The target is the bacterial HTH-type transcriptional repressor AseR.

Target sequence: MSTTTESRSADDIPIVALSEIGEEINTVFRAFADGTRLRILHLLVDDEICVGNLVKILQLPQPTVSRHLAYLRKASLVDVRKVGQWSHYSLAPARSCFQQKLYGCLTDCFHDVPELQDDKRRARELKDNGGCCDS

Starting binder sequence: QSAAEKFVEKLKKNQKKPFKKLIKKSKKKKSSLLKALEKFDKMTDELLDELLEELEELEEEEEEQ

Every structure and binding effect described here is a computed prediction, and none has been measured.

The first candidate carries K16→Y in the binder's first helix, where the lysine rests against the target's F29. The substitution is predicted to be damaging, so the starting design remains the current lead. The tyrosine finds no stable partner, although binder L11 picks up target G22 and binder F19 picks up target A33. Lysine has a long, flexible hydrocarbon stem that can lie along an aromatic ring, and a rigid tyrosine may be unable to follow the same path.

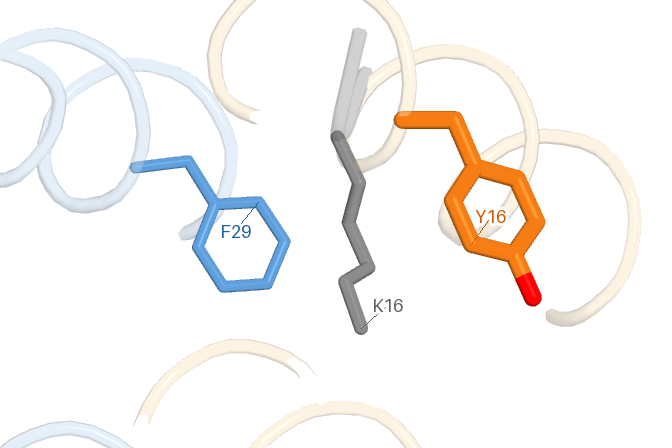
K16→Y beside target F29, with the old side chain in gray, the new one in orange and target residues in blue. Throughout, dashed lines are the polar contacts of just the one model drawn; the text goes by what most predictions agree on, which may be fewer bonds.

Earlier in the same helix, F7 covers the target's L18, I21 and G22, and the next candidate tests F7→D. It is expected to be a weaker binder and is set aside. The aspartate only grazes L18, and amid other shifts binder F40 loses target C109. Glycine has no side chain, so G22 leaves room for a broad ring to settle against the target helix. A short, charged group probably fills that space poorly and is costly to strip of water.

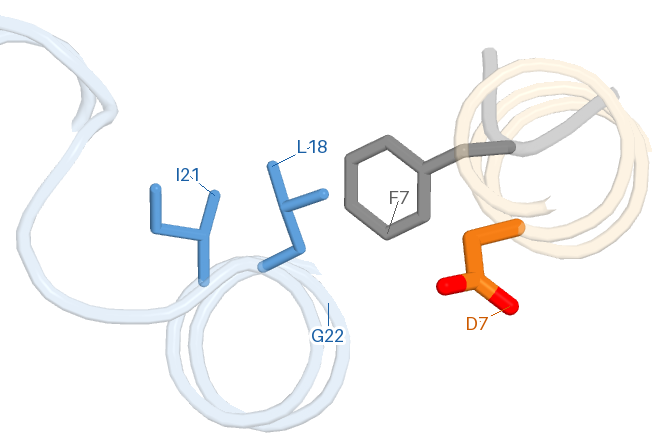
F7→D with target L18, I21 and G22.

Two substitutions come together in L22→Y and F40→Y. Binder L22, in the first helix, lies on the target's A33 and D34 loop, while F40, in the second helix, sits among target F32, L102, C105, L106, C109 and F110. The pair is predicted to be severely damaging and is dropped. No reliable bound arrangement emerges, so there are no new contacts to read. Tyrosine might bury an unpaired hydroxyl at position 40 or be too bulky at position 22, but the two effects cannot be separated.

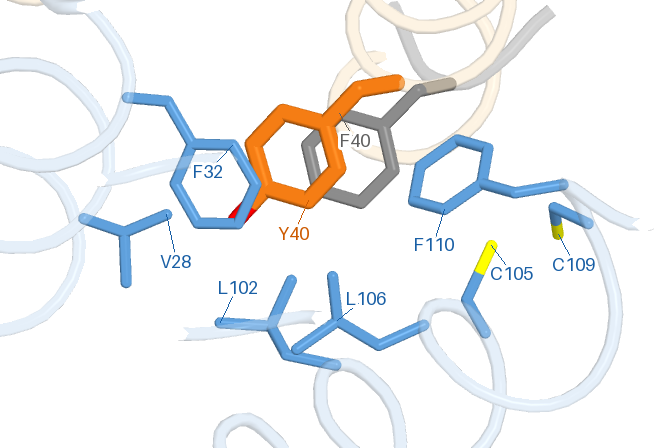
F40→Y among target V28, F32, L102, C105, L106, C109 and F110.

The same binder positions next receive charged residues, with L22→R replacing the leucine on target A33 and D34, and F40→E replacing the ring in the pocket around target F32 and F110. This candidate is expected to be a far weaker binder than the current lead, and its placement on the target is again uncertain. Burying a carboxylate in a nonpolar pocket is a plausible cause, though the arginine may share the blame.

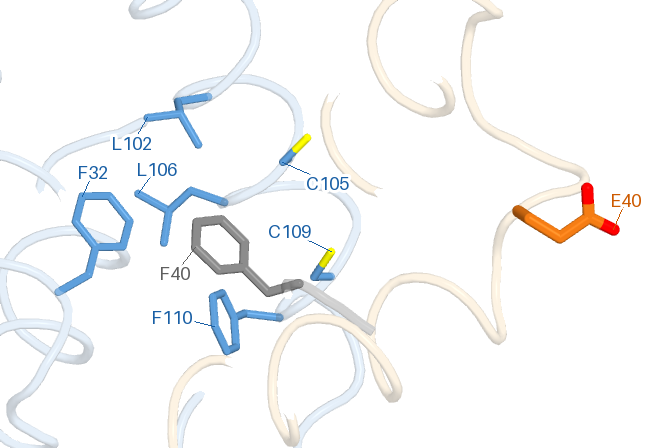
F40→E, overlaid on the earlier design's pose, with target F32, L102, C105, L106, C109 and F110.

Near the start of the second helix, binder L33 touches the target's L116. L33→Y is predicted to be tolerated, with no clear change in affinity, and the current lead keeps its leucine. The tyrosine retains L116 and also reaches target V113 and E115. This site seems to have room for a larger side chain, but touching more of the target does not automatically make a better design.

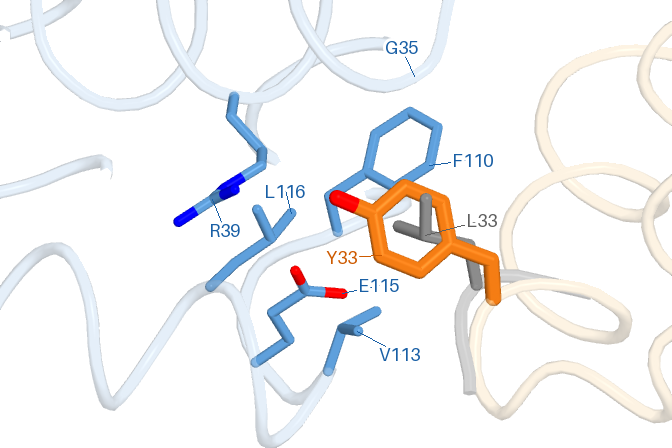
L33→Y with target G35, R39, F110, V113, E115 and L116.

K16→L returns to the binder lysine that leans on target F29. It is expected to reduce affinity and is not kept. Like tyrosine, leucine makes no lasting contact here. Binder Q15 moves from target N26 to F29, and binder F40 loses target C109. Since both an aromatic and a branched replacement lose the contact, lysine's reach and flexibility may matter more than nonpolar character alone.

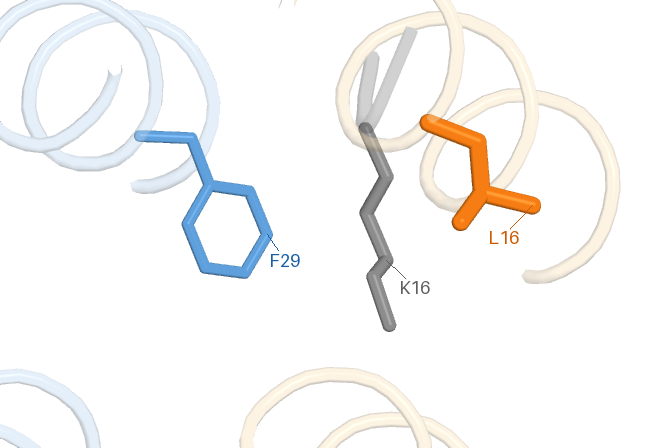
K16→L beside target F29.

The following candidate shrinks a side chain in each helix through L11→T and L47→A. Binder L11 sits on target I25, and L47 on target F98 and K101. Together the substitutions are predicted to be tolerated, leaving the current lead unchanged. Both smaller residues keep the same partners, and binder E50 now also lies against target K101, its salt-bridge partner. A full leucine may be unnecessary at these sites, although a gain at one could mask a loss at the other.

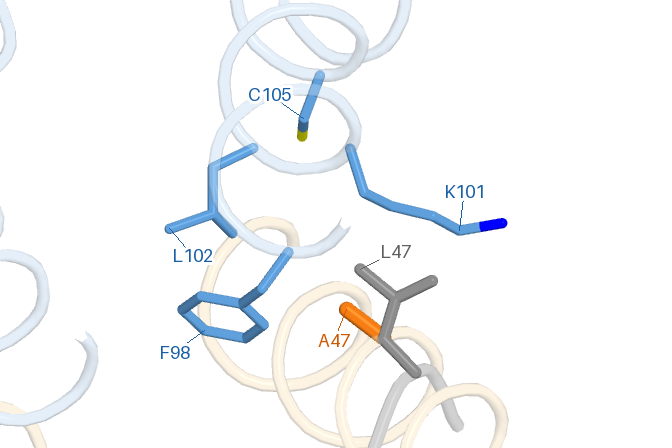
L47→A with target F98, K101, L102 and C105.

One helical turn beyond L47, binder L51 meets the target's I21. With L51→D, predicted affinity is sharply reduced and the candidate is discarded. The binder can no longer be placed on the target with any certainty. Aspartate brings a charge to a nonpolar surface and is also a poor helix former, so it could disturb both the contact and the helix that presents it.

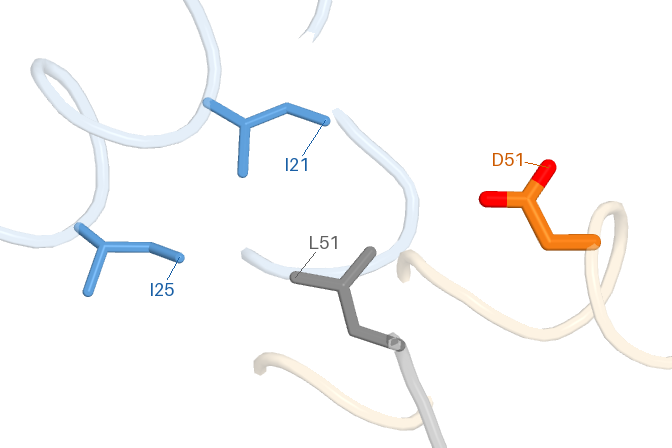
L51→D, overlaid on the earlier design's pose, with target I21 and I25.

E62→A and E63→A alter the acidic end of the second helix. Binder E62 only brushes the target's A10, I13 and P14, and E63 has no consistent partner. The pair is predicted to be advantageous, and this candidate becomes the current lead. Neither alanine holds a contact with the target, and the one addition elsewhere is binder F19 against target A33, so the contacts offer little explanation. Removing negative charge may ease repulsion from the target's nearby D11 and D12, or alanine may steady the helix. Neither substitution can be credited alone.

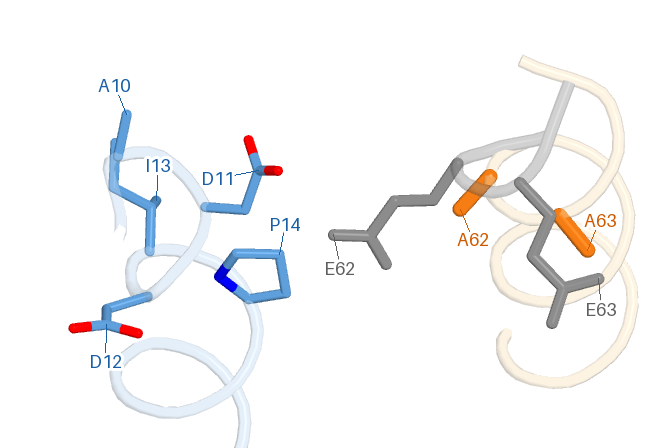
E62→A and E63→A near target A10, D11, D12, I13 and P14.

In the new lead, which carries both alanines, binder L51 makes only light contact with target I25. The candidate with L51→Y is expected to be a weaker binder, so leucine stays. The tyrosine does reach target I21, but binder L48 loses target F29, suggesting that the larger ring nudges the helix out of position. Taken with the aspartate result, this points to a site that suits a medium-sized nonpolar side chain.

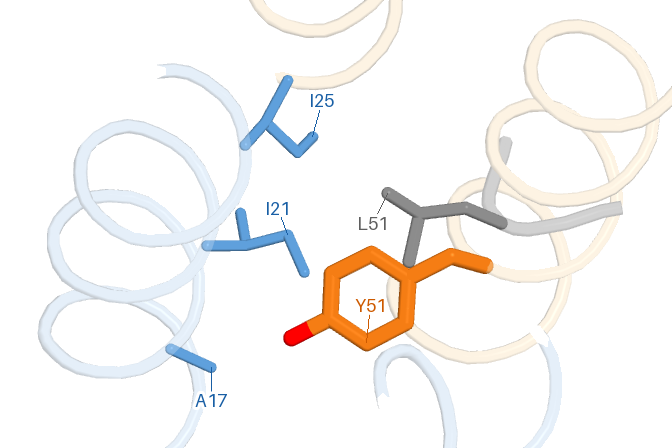
L51→Y with target A17, I21 and I25.

Next, F7→L and F19→M replace both phenylalanines of the first helix. In the current lead, F7 spans target L18, I21 and G22, and F19 touches target A33. Affinity is expected to stay about the same, and the substitutions are not carried forward. The leucine keeps only L18, while the methionine holds on to A33. As far as a paired test can show, these positions accept nonpolar side chains without requiring a ring.

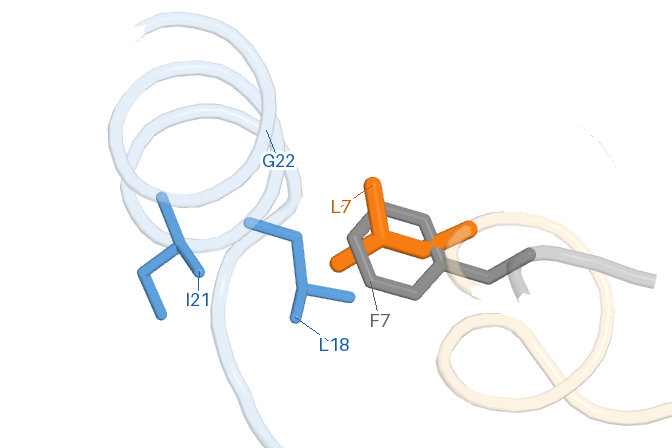
F7→L with target L18, I21 and G22.

F7→D is now tried on the lead with the two alanines, again removing the ring from target L18, I21 and G22. Here it is predicted to be strongly damaging, more so than in the starting design, and is rejected. The aspartate keeps L18 alone. Binder K35 gains a salt bridge to target D112, but binder L33 and L37 both lose target F110, and binder F40 loses target C109. Leucine at position 7 also touches only L18, yet is tolerated in its pairing, so the likely problem is aspartate's charge and small size on a nonpolar patch.

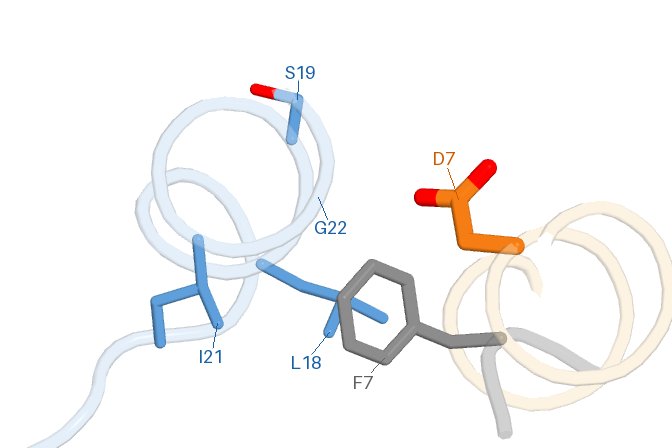
F7→D with target L18, S19, I21 and G22.

Target L18 is also touched from the binder's second helix, by L55. Shortening that residue with L55→A is expected to reduce affinity, and the current lead stands. Alanine still touches L18, but binder F7 loses target I21, binder L48 loses target F29, and binder L33 loses target F110. The leucine's bulk may help seat this end of the binder, with effects along the whole interface.

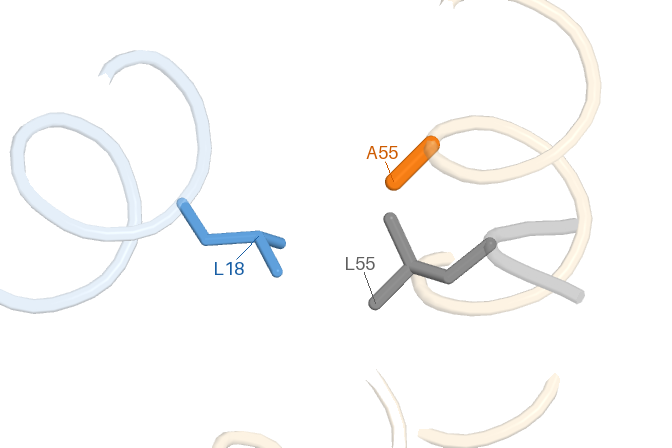
L55→A beside target L18.

L37→I changes the shape of a second-helix side chain that rests on target F110, without changing its size. The substitution is expected to enhance affinity and joins the two alanines in the current lead. The isoleucine gives up F110 and only skims target L38. Meanwhile, binder L33 trades target F110 for G35, binder P18 meets target A33, and binder L11 meets target G22. Isoleucine branches closer to the backbone than leucine does, so the benefit may come from a small change in how the helices settle, more than from its own contact.

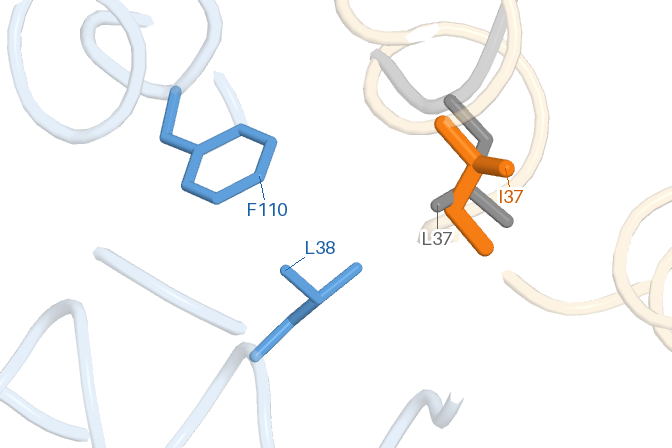
L37→I with target L38 and F110.

On this updated lead, L22→F enlarges the binder residue lying on target A33 and D34. The result is expected to be a much weaker binder and is not retained. The ring extends to target G35 and L38, and binder F19 gains target F29. However, binder N14 loses its hydrogen bond and packing with target N26, and binder P18 loses target A33. The extra bulk probably levers the first helix out of place. Because position 22 is sensitive by itself, the earlier double substitutions, which also enlarged it, cannot be blamed on position 40 alone.

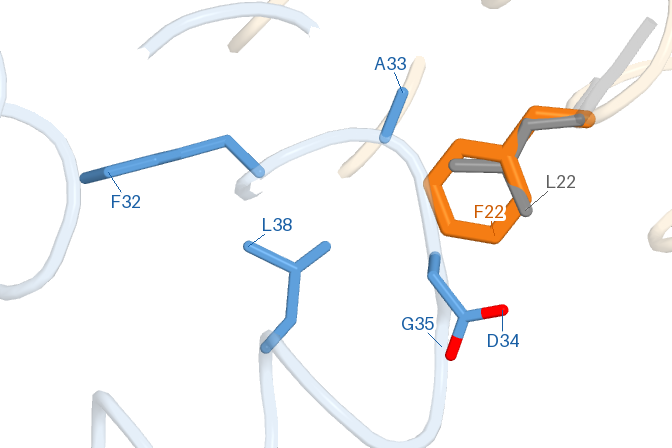
L22→F with target F32, A33, D34, G35 and L38.

K30→S falls in the loop between the binder's helices, where the lysine has no regular contact with the target. It is predicted to be damaging, and the current lead keeps K30. Serine makes no steady contact either. Binder S32 loses its hydrogen bond to target E115, and binder L33 leaves target G35 and R39 while gaining V113. Binder I37 also gains target F110. The effect is presumably indirect, through the shape of the loop or the loss of a positive charge facing an overall acidic stretch of the target.

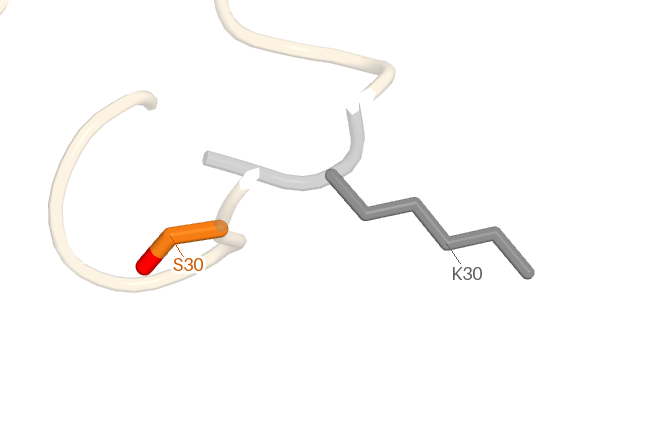
K30→S, with the old binder overlaid on the new pose and no target residue near enough to be drawn.

The best design overall combines L37→I, E62→A and E63→A. It is expected to be a far stronger binder than the starting design, and its interface is predicted with confidence.

Final binder sequence: QSAAEKFVEKLKKNQKKPFKKLIKKSKKKKSSLLKAIEKFDKMTDELLDELLEELEELEEEAAEQ

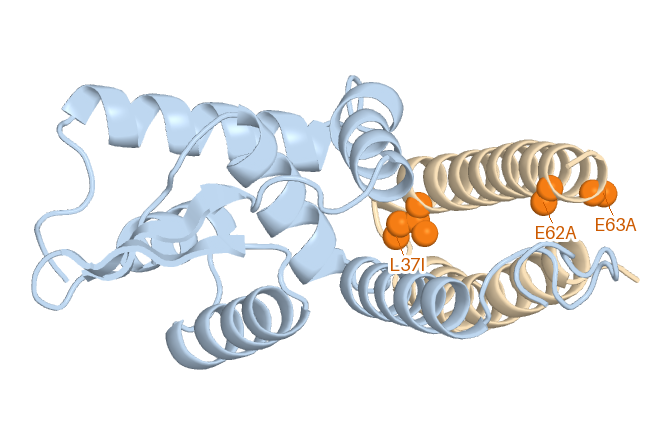
The final complex, with the target in pale blue, the binder in pale orange and the side chains that differ from the start as orange spheres.

For AseR, the predictions favor two helices that lay well-fitted nonpolar side chains across the target. Binder F40 fills the pocket of target F32, L102, C105, L106, C109 and F110, supported by binder A36, M43, T44, L47 and L48. Phenylalanine is the safest choice there, although it is never varied alone. Near target L18, I21 and I25, the models favor a sizeable nonpolar residue at binder position 7 and leucine at 51 and 55. At the other end, they favor leucine at 22, against target A33 and D34, and isoleucine at 37. Binder positions 11, 19, 33 and 47 appear more forgiving.

Polar contacts border this core in the final model: binder N14 and S32 hydrogen-bond to target N26 and E115, and binder E50 and E54 form salt bridges with target K101. The predictions also favor keeping binder K16 and K30 and placing alanines at 62 and 63, even though none of these holds a steady contact in that model. They disfavor aspartate at 7 or 51, aromatic bulk at 22 or 51, and trimming position 55 to alanine.